# An antibody Fv against an Actinomycetota transcriptional regulator

The binder, an antibody Fv, covered a surface of helices, loops and short strands on a transcriptional regulator from Actinomycetota, where prolines and other nonpolar residues lay among arginines. All structures and binding outcomes here came from computational prediction, and none was measured.

Target sequence: MFDTDQYWVQAAPFRALVARFLDLTGLPWPLIARHAGVPPAVVHRLLYGRDGRAPGRIPSDCARRLLAVDETQLVRLARDRYR

Starting design: VH: EVQLQESGAELMKPGASVKISCKATGYTFKDYLMEWIKQRPGHSLEWIGEIYIGYGIPYYNEKVKGKVTFTADASSNTAYMQLSSLTSEDSAVYYCARDDDDSTYWGQGTTLTVSS VL: DIELTQSPATLSVTPGDSVSLSCRASQSVYGYLHWYQQKSHESPRLLIKYADELESGIPSRFSGSGSGTDFTLSINSVETEDFGVYFCQQEYGLSYTFGGGTKLDIK

Predicted complex (target, then binder):
């Protein structure tokens, strides 16, 4: 059970995943972060980096939470916000 | 130059409400979040929560639910924190802060004293 | 909440000494740990973000290290302007928390 340890994973797929959530829904990134149960600091650094440099890795816990996001629920959330 | 100017010291009685302001200058107010932090004398810093100004979305520390309300007025570039049902545990210095990955700015702090 | 335990509570040194301040988290915060300095009657000042990334304008005698649960702030050759209280803060939990602080006093 080597996957239960806290470890880093490559960030690029998850940057693309969050970007897709933004494009699909038009939701503010802080809402996406809170909906996924991922700390806003992790999502912000993932999207915008620091000093223009994107992180190469993110925490495995956050990656799992992002993968668990149901895009249908995000679309529904966007519809309710913009009604 | 980025500056966060907080309202002046407050002396309040138990059970009252108070509204602390934080006026932002030197940047586009709505593009950033605003943090609120409490520090009781002789104690560490305690995160109260944050407001995403441009989205109008507050998030509160679970420990302050029902006590604190964040608002913002974009026309005056001012964020507000209201504390209700004041007790002596609310006596503290309250800071606003704008924090992003590239820079951080803090207000000068607002001292709140709650005494009978 | 993620608890941060700082040690020692107080550290008395002479200018020119080098010191290390400890911050231990109750669970992993990965690298989402920041260090602040607070002088008497002043607002906190960010020194280091993400465990080891020195903030612009902060002297290079400050450095940070660690990941997971154990973090260290180091000051090489303490100067008189460095006396004050140092706090660590984590930004990995959904609620941010600060350590209890380490007071750096002149001996």

Numbering is sequential along each chain. Binder residues are marked heavy-chain or light-chain, and all others belong to the target. Each mutant was made from the running best and compared with it.

## The interface margin and CDR-H2

The first mutant combined heavy-chain M34I with light-chain S95V/Y96R. Of the old residues, only light-chain Tyr96 reached the target, grazing Pro40 and Ala41. Predicted binding was essentially unchanged, and the starting design remained the running best. None of the new side chains made a steady contact, which probably explained the indifference.

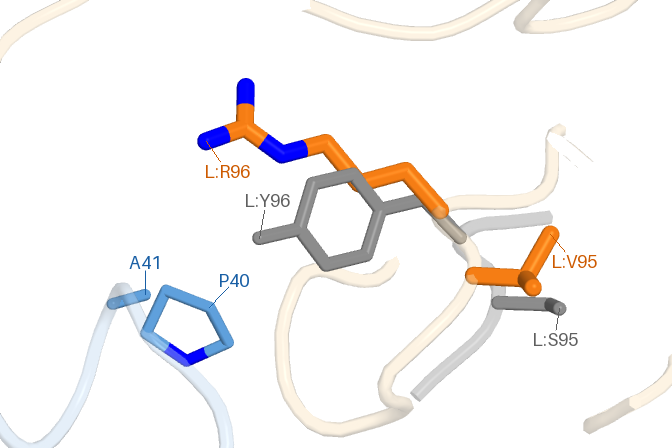
Light-chain Y96R/S95V near target Pro40 and Ala41, with old side chains in gray, new ones in orange and target residues in blue. Here and below, any dashes link polar atoms that lie close in one sampled model; the description keeps to bonds found in a majority of the models.

Heavy-chain K30R/I57L changed a CDR-H1 lysine with no steady contact and a CDR-H2 isoleucine that rested on Leu31 and Arg81. This mutant was predicted to bind more tightly and became the running best. Heavy-chain Leu57 kept only the Leu31 contact, heavy-chain Arg30 made none, and heavy-chain Tyr52 gained packing against Trp29. The loop may have settled better on this nonpolar patch, but neither mutation could be credited alone.

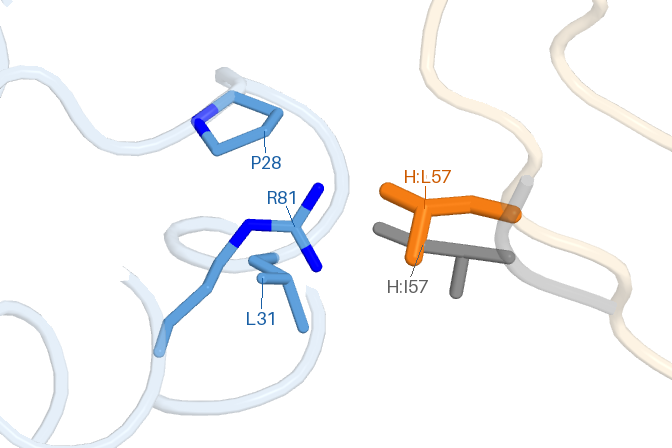
Heavy-chain I57L with target Pro28, Leu31 and Arg81.

Heavy-chain Y59I replaced a tyrosine lying against Arg34. The mutant was predicted to bind about as tightly and was not kept. Isoleucine still packed on Arg34, although that arginine lost its salt bridge to heavy-chain Glu50 and its backbone hydrogen bond with light-chain Leu94. New packing of light-chain Tyr30 on Tyr7 may have offset those losses.

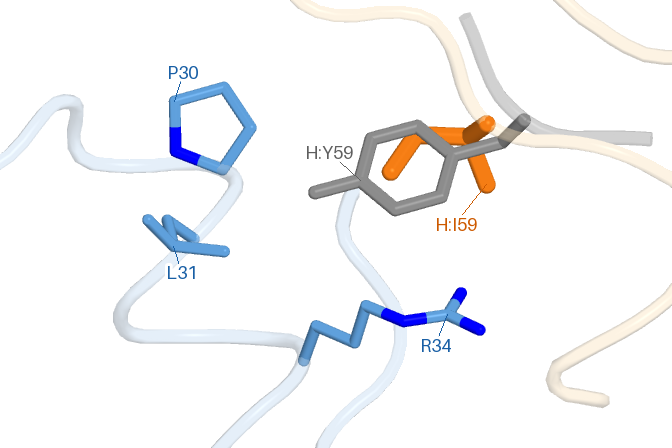
Heavy-chain Y59I with target Pro30, Leu31 and Arg34.

Heavy-chain Y52L removed the ring that covered Trp29 and Pro30. Again the prediction hardly moved, and the running best stood. Leucine lay against Pro28 and Pro30, and heavy-chain Leu33 also reached Pro30, suggesting that this patch could be covered in more than one way.

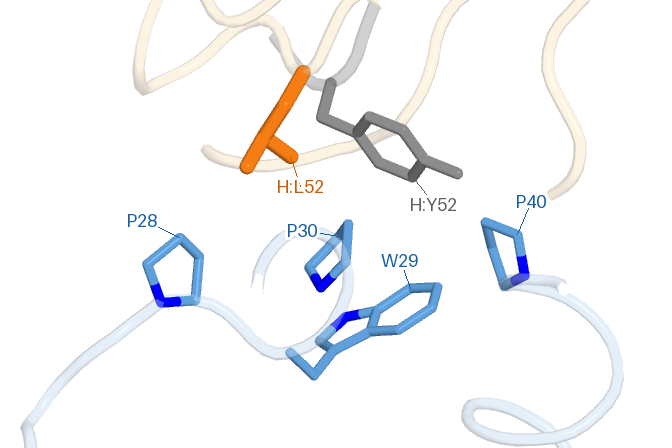
Heavy-chain Y52L with target Pro28, Trp29, Pro30 and Pro40.

## The light chain around Pro59 and Ala41

Light-chain Y30K/Y32I changed both CDR-L1 tyrosines. The first had packed on Gln6, Trp8 and Pro59 and hydrogen-bonded to Asp61, while the second covered Ala41, Val42 and Pro59. The mutant was predicted to bind far more weakly and was dropped. No reliable pose emerged. Flat rings stack well on proline, so losing them plausibly removed a main anchor.

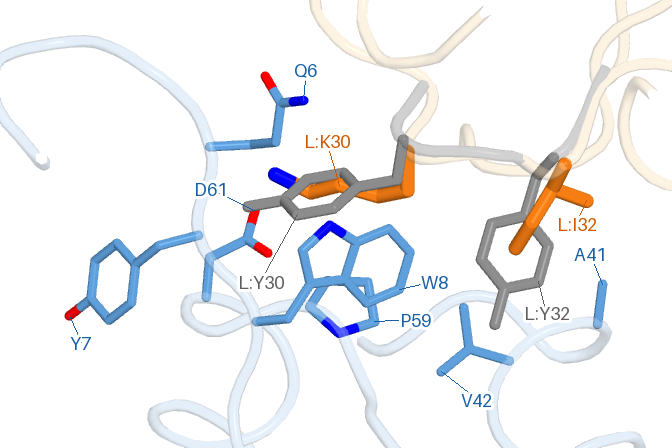
Light-chain Y30K/Y32I laid onto the earlier design's pose, with target Gln6, Trp8, Ala41, Val42, Pro59 and Asp61.

In light-chain Y32I/E53Y/Y92M, the same Tyr32 was replaced along with a glutamate paired with Arg45 and Arg50 and a tyrosine resting on Pro39, Val42, Pro59 and Cys62. Much weaker binding was predicted, so the running best stayed. The complex could not be modelled with confidence. Lost ring packing, lost salt bridges or both could have been responsible.

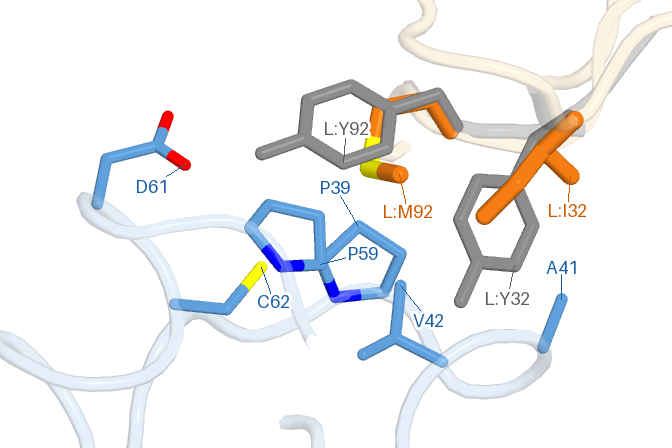
Light-chain Y92M/Y32I laid onto the earlier design's pose, with target Pro39, Ala41, Val42, Pro59, Asp61 and Cys62.

Heavy-chain S103G, at a CDR-H3 serine with no steady contact, was paired with light-chain Y96R, at the tyrosine that skimmed Pro40 and Ala41. The pair was predicted to bind more tightly, and both mutations were carried forward. Neither new residue held a contact, but heavy-chain Asp101 traded hydrogen bonds with His44 and Arg50 for a salt bridge to Arg50. Heavy-chain Asp102 also no longer crowded the like-charged Asp51. Glycine may have let the loop rearrange, though it was never tested alone.

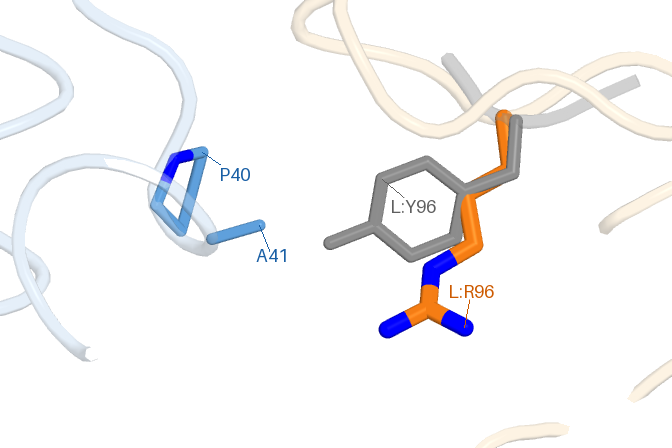
Light-chain Y96R with target Pro40 and Ala41.

Light-chain Y92E put an acid in place of the ring then lying on Pro39, Pro59 and Cys62. This single mutation was predicted to weaken binding greatly and was discarded. With no dependable pose, the cause could only be inferred: glutamate would cover the prolines poorly and bring negative charge near Asp61.

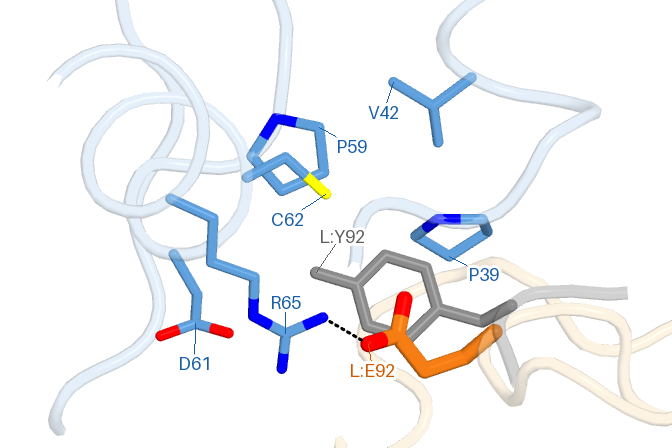
Light-chain Y92E with target Pro39, Val42, Pro59, Asp61, Cys62 and Arg65.

Next door, light-chain E91Y replaced a glutamate that packed on Ala41. Tighter binding was predicted, making this mutant the running best. Tyrosine kept the Ala41 contact, and heavy-chain Asp101 gained packing on Arg45. An uncharged ring probably suited the alanine's methyl group better than a carboxylate, which is costly to strip of water.

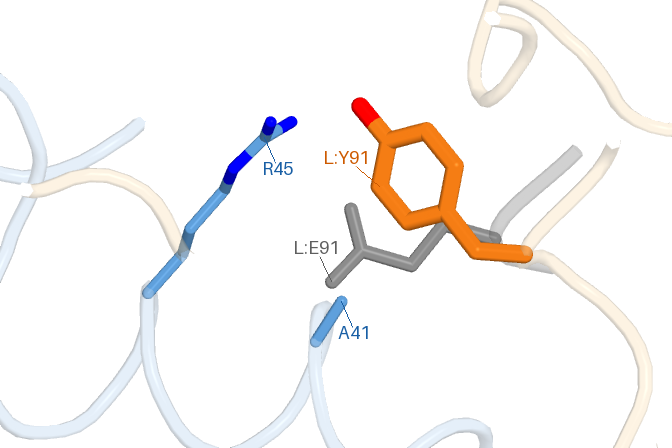
Light-chain E91Y with target Ala41 and Arg45.

## The Arg45 and Arg50 patch and its flanks

Heavy-chain M34I/D101G altered a methionine with no steady contact and the aspartate that now packed and formed salt bridges with Arg45 and Arg50. The mutant was predicted to bind more weakly and was set aside. Glycine barely reached Arg50, and the isoleucine made no steady contact. The lost charge pairing was the likelier cause, since heavy-chain M34I had already appeared in a neutral mutant.

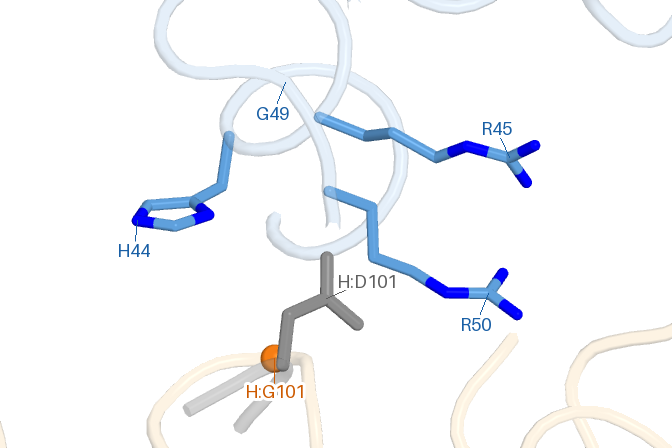
Heavy-chain D101G with target His44, Arg45, Gly49 and Arg50.

Heavy-chain Y52H and light-chain Y91D together replaced the ring over Trp29 and Pro30 and the ring on Ala41. Predicted binding fell sharply, and neither was kept. Histidine held only Pro30, while aspartate merely brushed Pro39 and Ala41. Heavy-chain Asp101 lost its salt bridge to Arg50, and light-chain Tyr50 its hydrogen bond to Arg45. Returning an acid to the Ala41 site was a plausible cause, though the mutations were not separated.

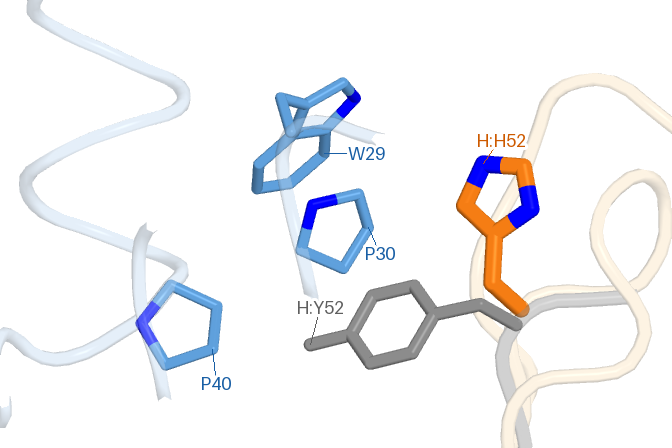
Heavy-chain Y52H with target Trp29, Pro30 and Pro40.

The next mutant joined heavy-chain Y52G, again at the Trp29 and Pro30 contact, with light-chain Y50N, at a tyrosine that lay on Arg45 and Arg50 and hydrogen-bonded to the former. It was predicted to bind more weakly, leaving the running best in place. Glycine made no steady contact, and asparagine hardly reached either arginine. Both smaller residues probably left surface uncovered, despite a new hydrogen bond from light-chain Tyr91 to Arg45.

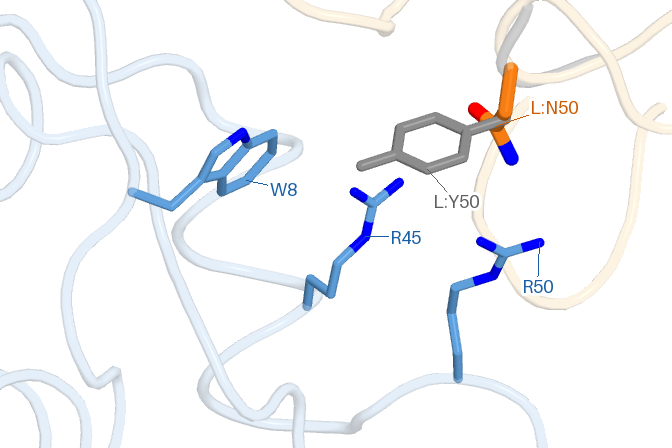
Light-chain Y50N with target Trp8, Arg45 and Arg50.

Light-chain E53H exchanged the CDR-L2 glutamate that formed a salt bridge with Arg50. The prediction was for weaker binding, and glutamate was retained. Histidine only grazed Arg50, and heavy-chain Asp101 lost its own bridge to that arginine as well. The two acids may have held the flexible arginine in place together.

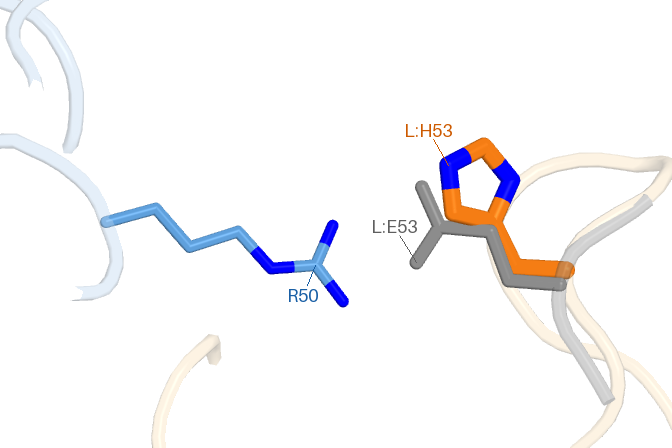
Light-chain E53H with target Arg50.

## CDR-H2 and the third loops

Heavy-chain L57V/Y59R came with light-chain Y91W, at residues that had packed on Pro28, Arg34 and Ala41, respectively. This mutant was predicted to bind far more weakly and was dropped. Its pose was too uncertain to read. The new arginine might have repelled Arg34, tryptophan might have been too bulky, or valine too short.

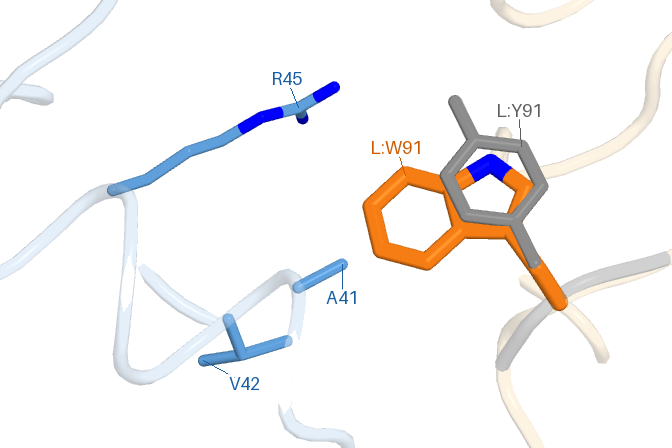
Light-chain Y91W laid onto the earlier design's pose, with target Ala41, Val42 and Arg45.

Heavy-chain D101G was then made alone, removing the aspartate paired with Arg45 and Arg50. Binding was predicted to weaken, so the aspartate stayed. Glycine again scarcely touched Arg50. This mutation was thus enough for a loss by itself, most likely through the missing salt bridges.

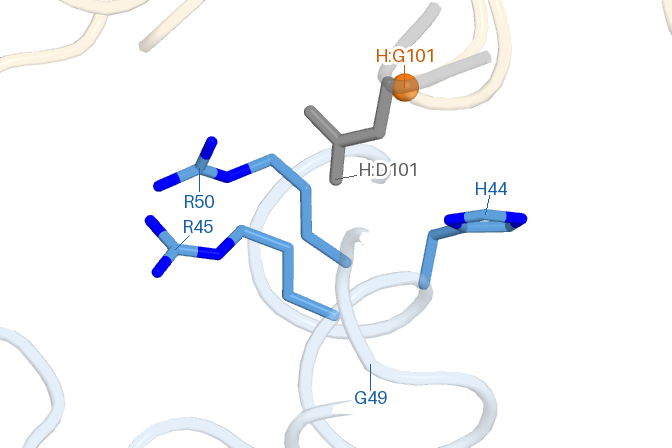
Heavy-chain D101G with target His44, Arg45, Gly49 and Arg50.

Heavy-chain Y52H was next combined with light-chain S28T/Y91F. The old residues had, in that order, covered Trp29 and Pro30, hydrogen-bonded to Gln6 and packed on Ala41. The mutant was predicted to bind more tightly and took over as the running best. All three new residues kept those contacts, while heavy-chain Leu57 gained Pro30 and light-chain Tyr32 gained Pro59. The contacts did not single out a cause. Histidine's presence here did suggest that light-chain Y91D had driven the earlier sharp fall.

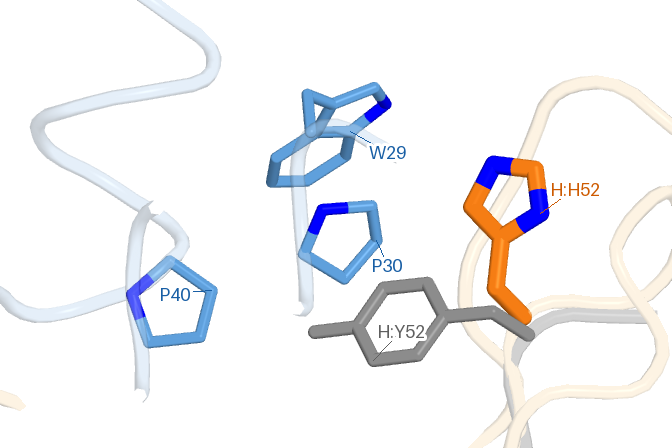
Heavy-chain Y52H with target Trp29, Pro30 and Pro40.

Heavy-chain H52Y/D101G restored tyrosine in place of the histidine on Trp29 and Pro30 and removed the aspartate bridging Arg45 and Arg50. Weaker binding was predicted, and the mutant was not kept. Tyrosine made the same contacts as histidine, but glycine lost the salt bridges and heavy-chain Asp102 came close to Asp51. Heavy-chain D101G could have accounted for the result, leaving the choice between the two rings unsettled.

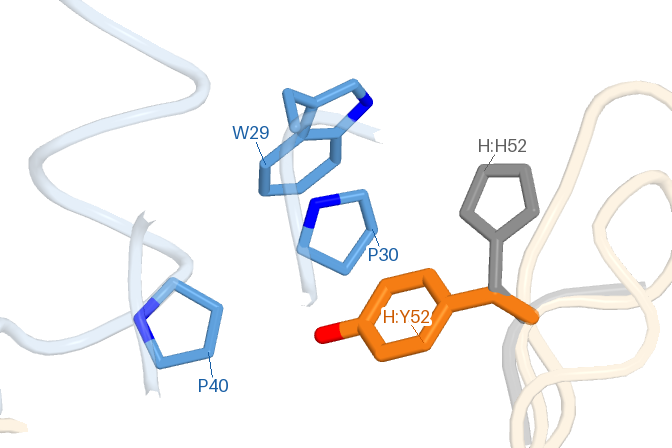
Heavy-chain H52Y with target Trp29, Pro30 and Pro40.

## What this target wants from a binder

The best design overall carried heavy-chain K30R/Y52H/I57L/S103G and light-chain S28T/E91F/Y96R. It was predicted to bind far more tightly than the starting design, with a confidently modelled interface.

Final design: VH: EVQLQESGAELMKPGASVKISCKATGYTFRDYLMEWIKQRPGHSLEWIGEIHIGYGLPYYNEKVKGKVTFTADASSNTAYMQLSSLTSEDSAVYYCARDDDDGTYWGQGTTLTVSS VL: DIELTQSPATLSVTPGDSVSLSCRASQTVYGYLHWYQQKSHESPRLLIKYADELESGIPSRFSGSGSGTDFTLSINSVETEDFGVYFCQQFYGLSRTFGGGTKLDIK

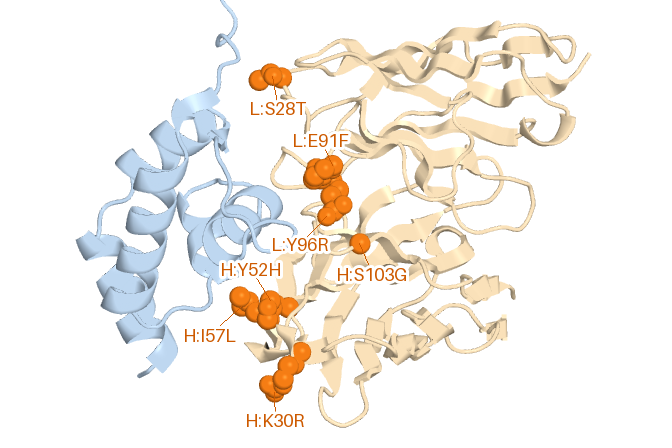
The whole final complex, with the target in pale blue, the binder in pale orange and side chains that differ from the start as orange spheres.

The predictions favored aromatic cover around Pro59, supplied by light-chain Tyr30, Tyr32 and Tyr92, although only Tyr92 was tested alone. Against Ala41, they favored tyrosine or phenylalanine at light-chain position 91. At Arg45 and Arg50, they favored the acids heavy-chain Asp101 and light-chain Glu53, with light-chain Tyr50 lying alongside.

The patch from Pro28 to Leu31 appeared more tolerant. Tyrosine, leucine or histidine served at heavy-chain position 52, with leucine at 57. Against Arg34, heavy-chain position 59 accepted tyrosine or isoleucine.

The predictions argued against acids at light-chain positions 91 and 92, and against removing either acid facing Arg50. Less certainly, because they came in combinations, they disfavored replacing the CDR-L1 rings, shrinking heavy-chain position 52 to glycine or light-chain position 50 to asparagine, placing tryptophan on Ala41, and setting a positive charge against Arg34.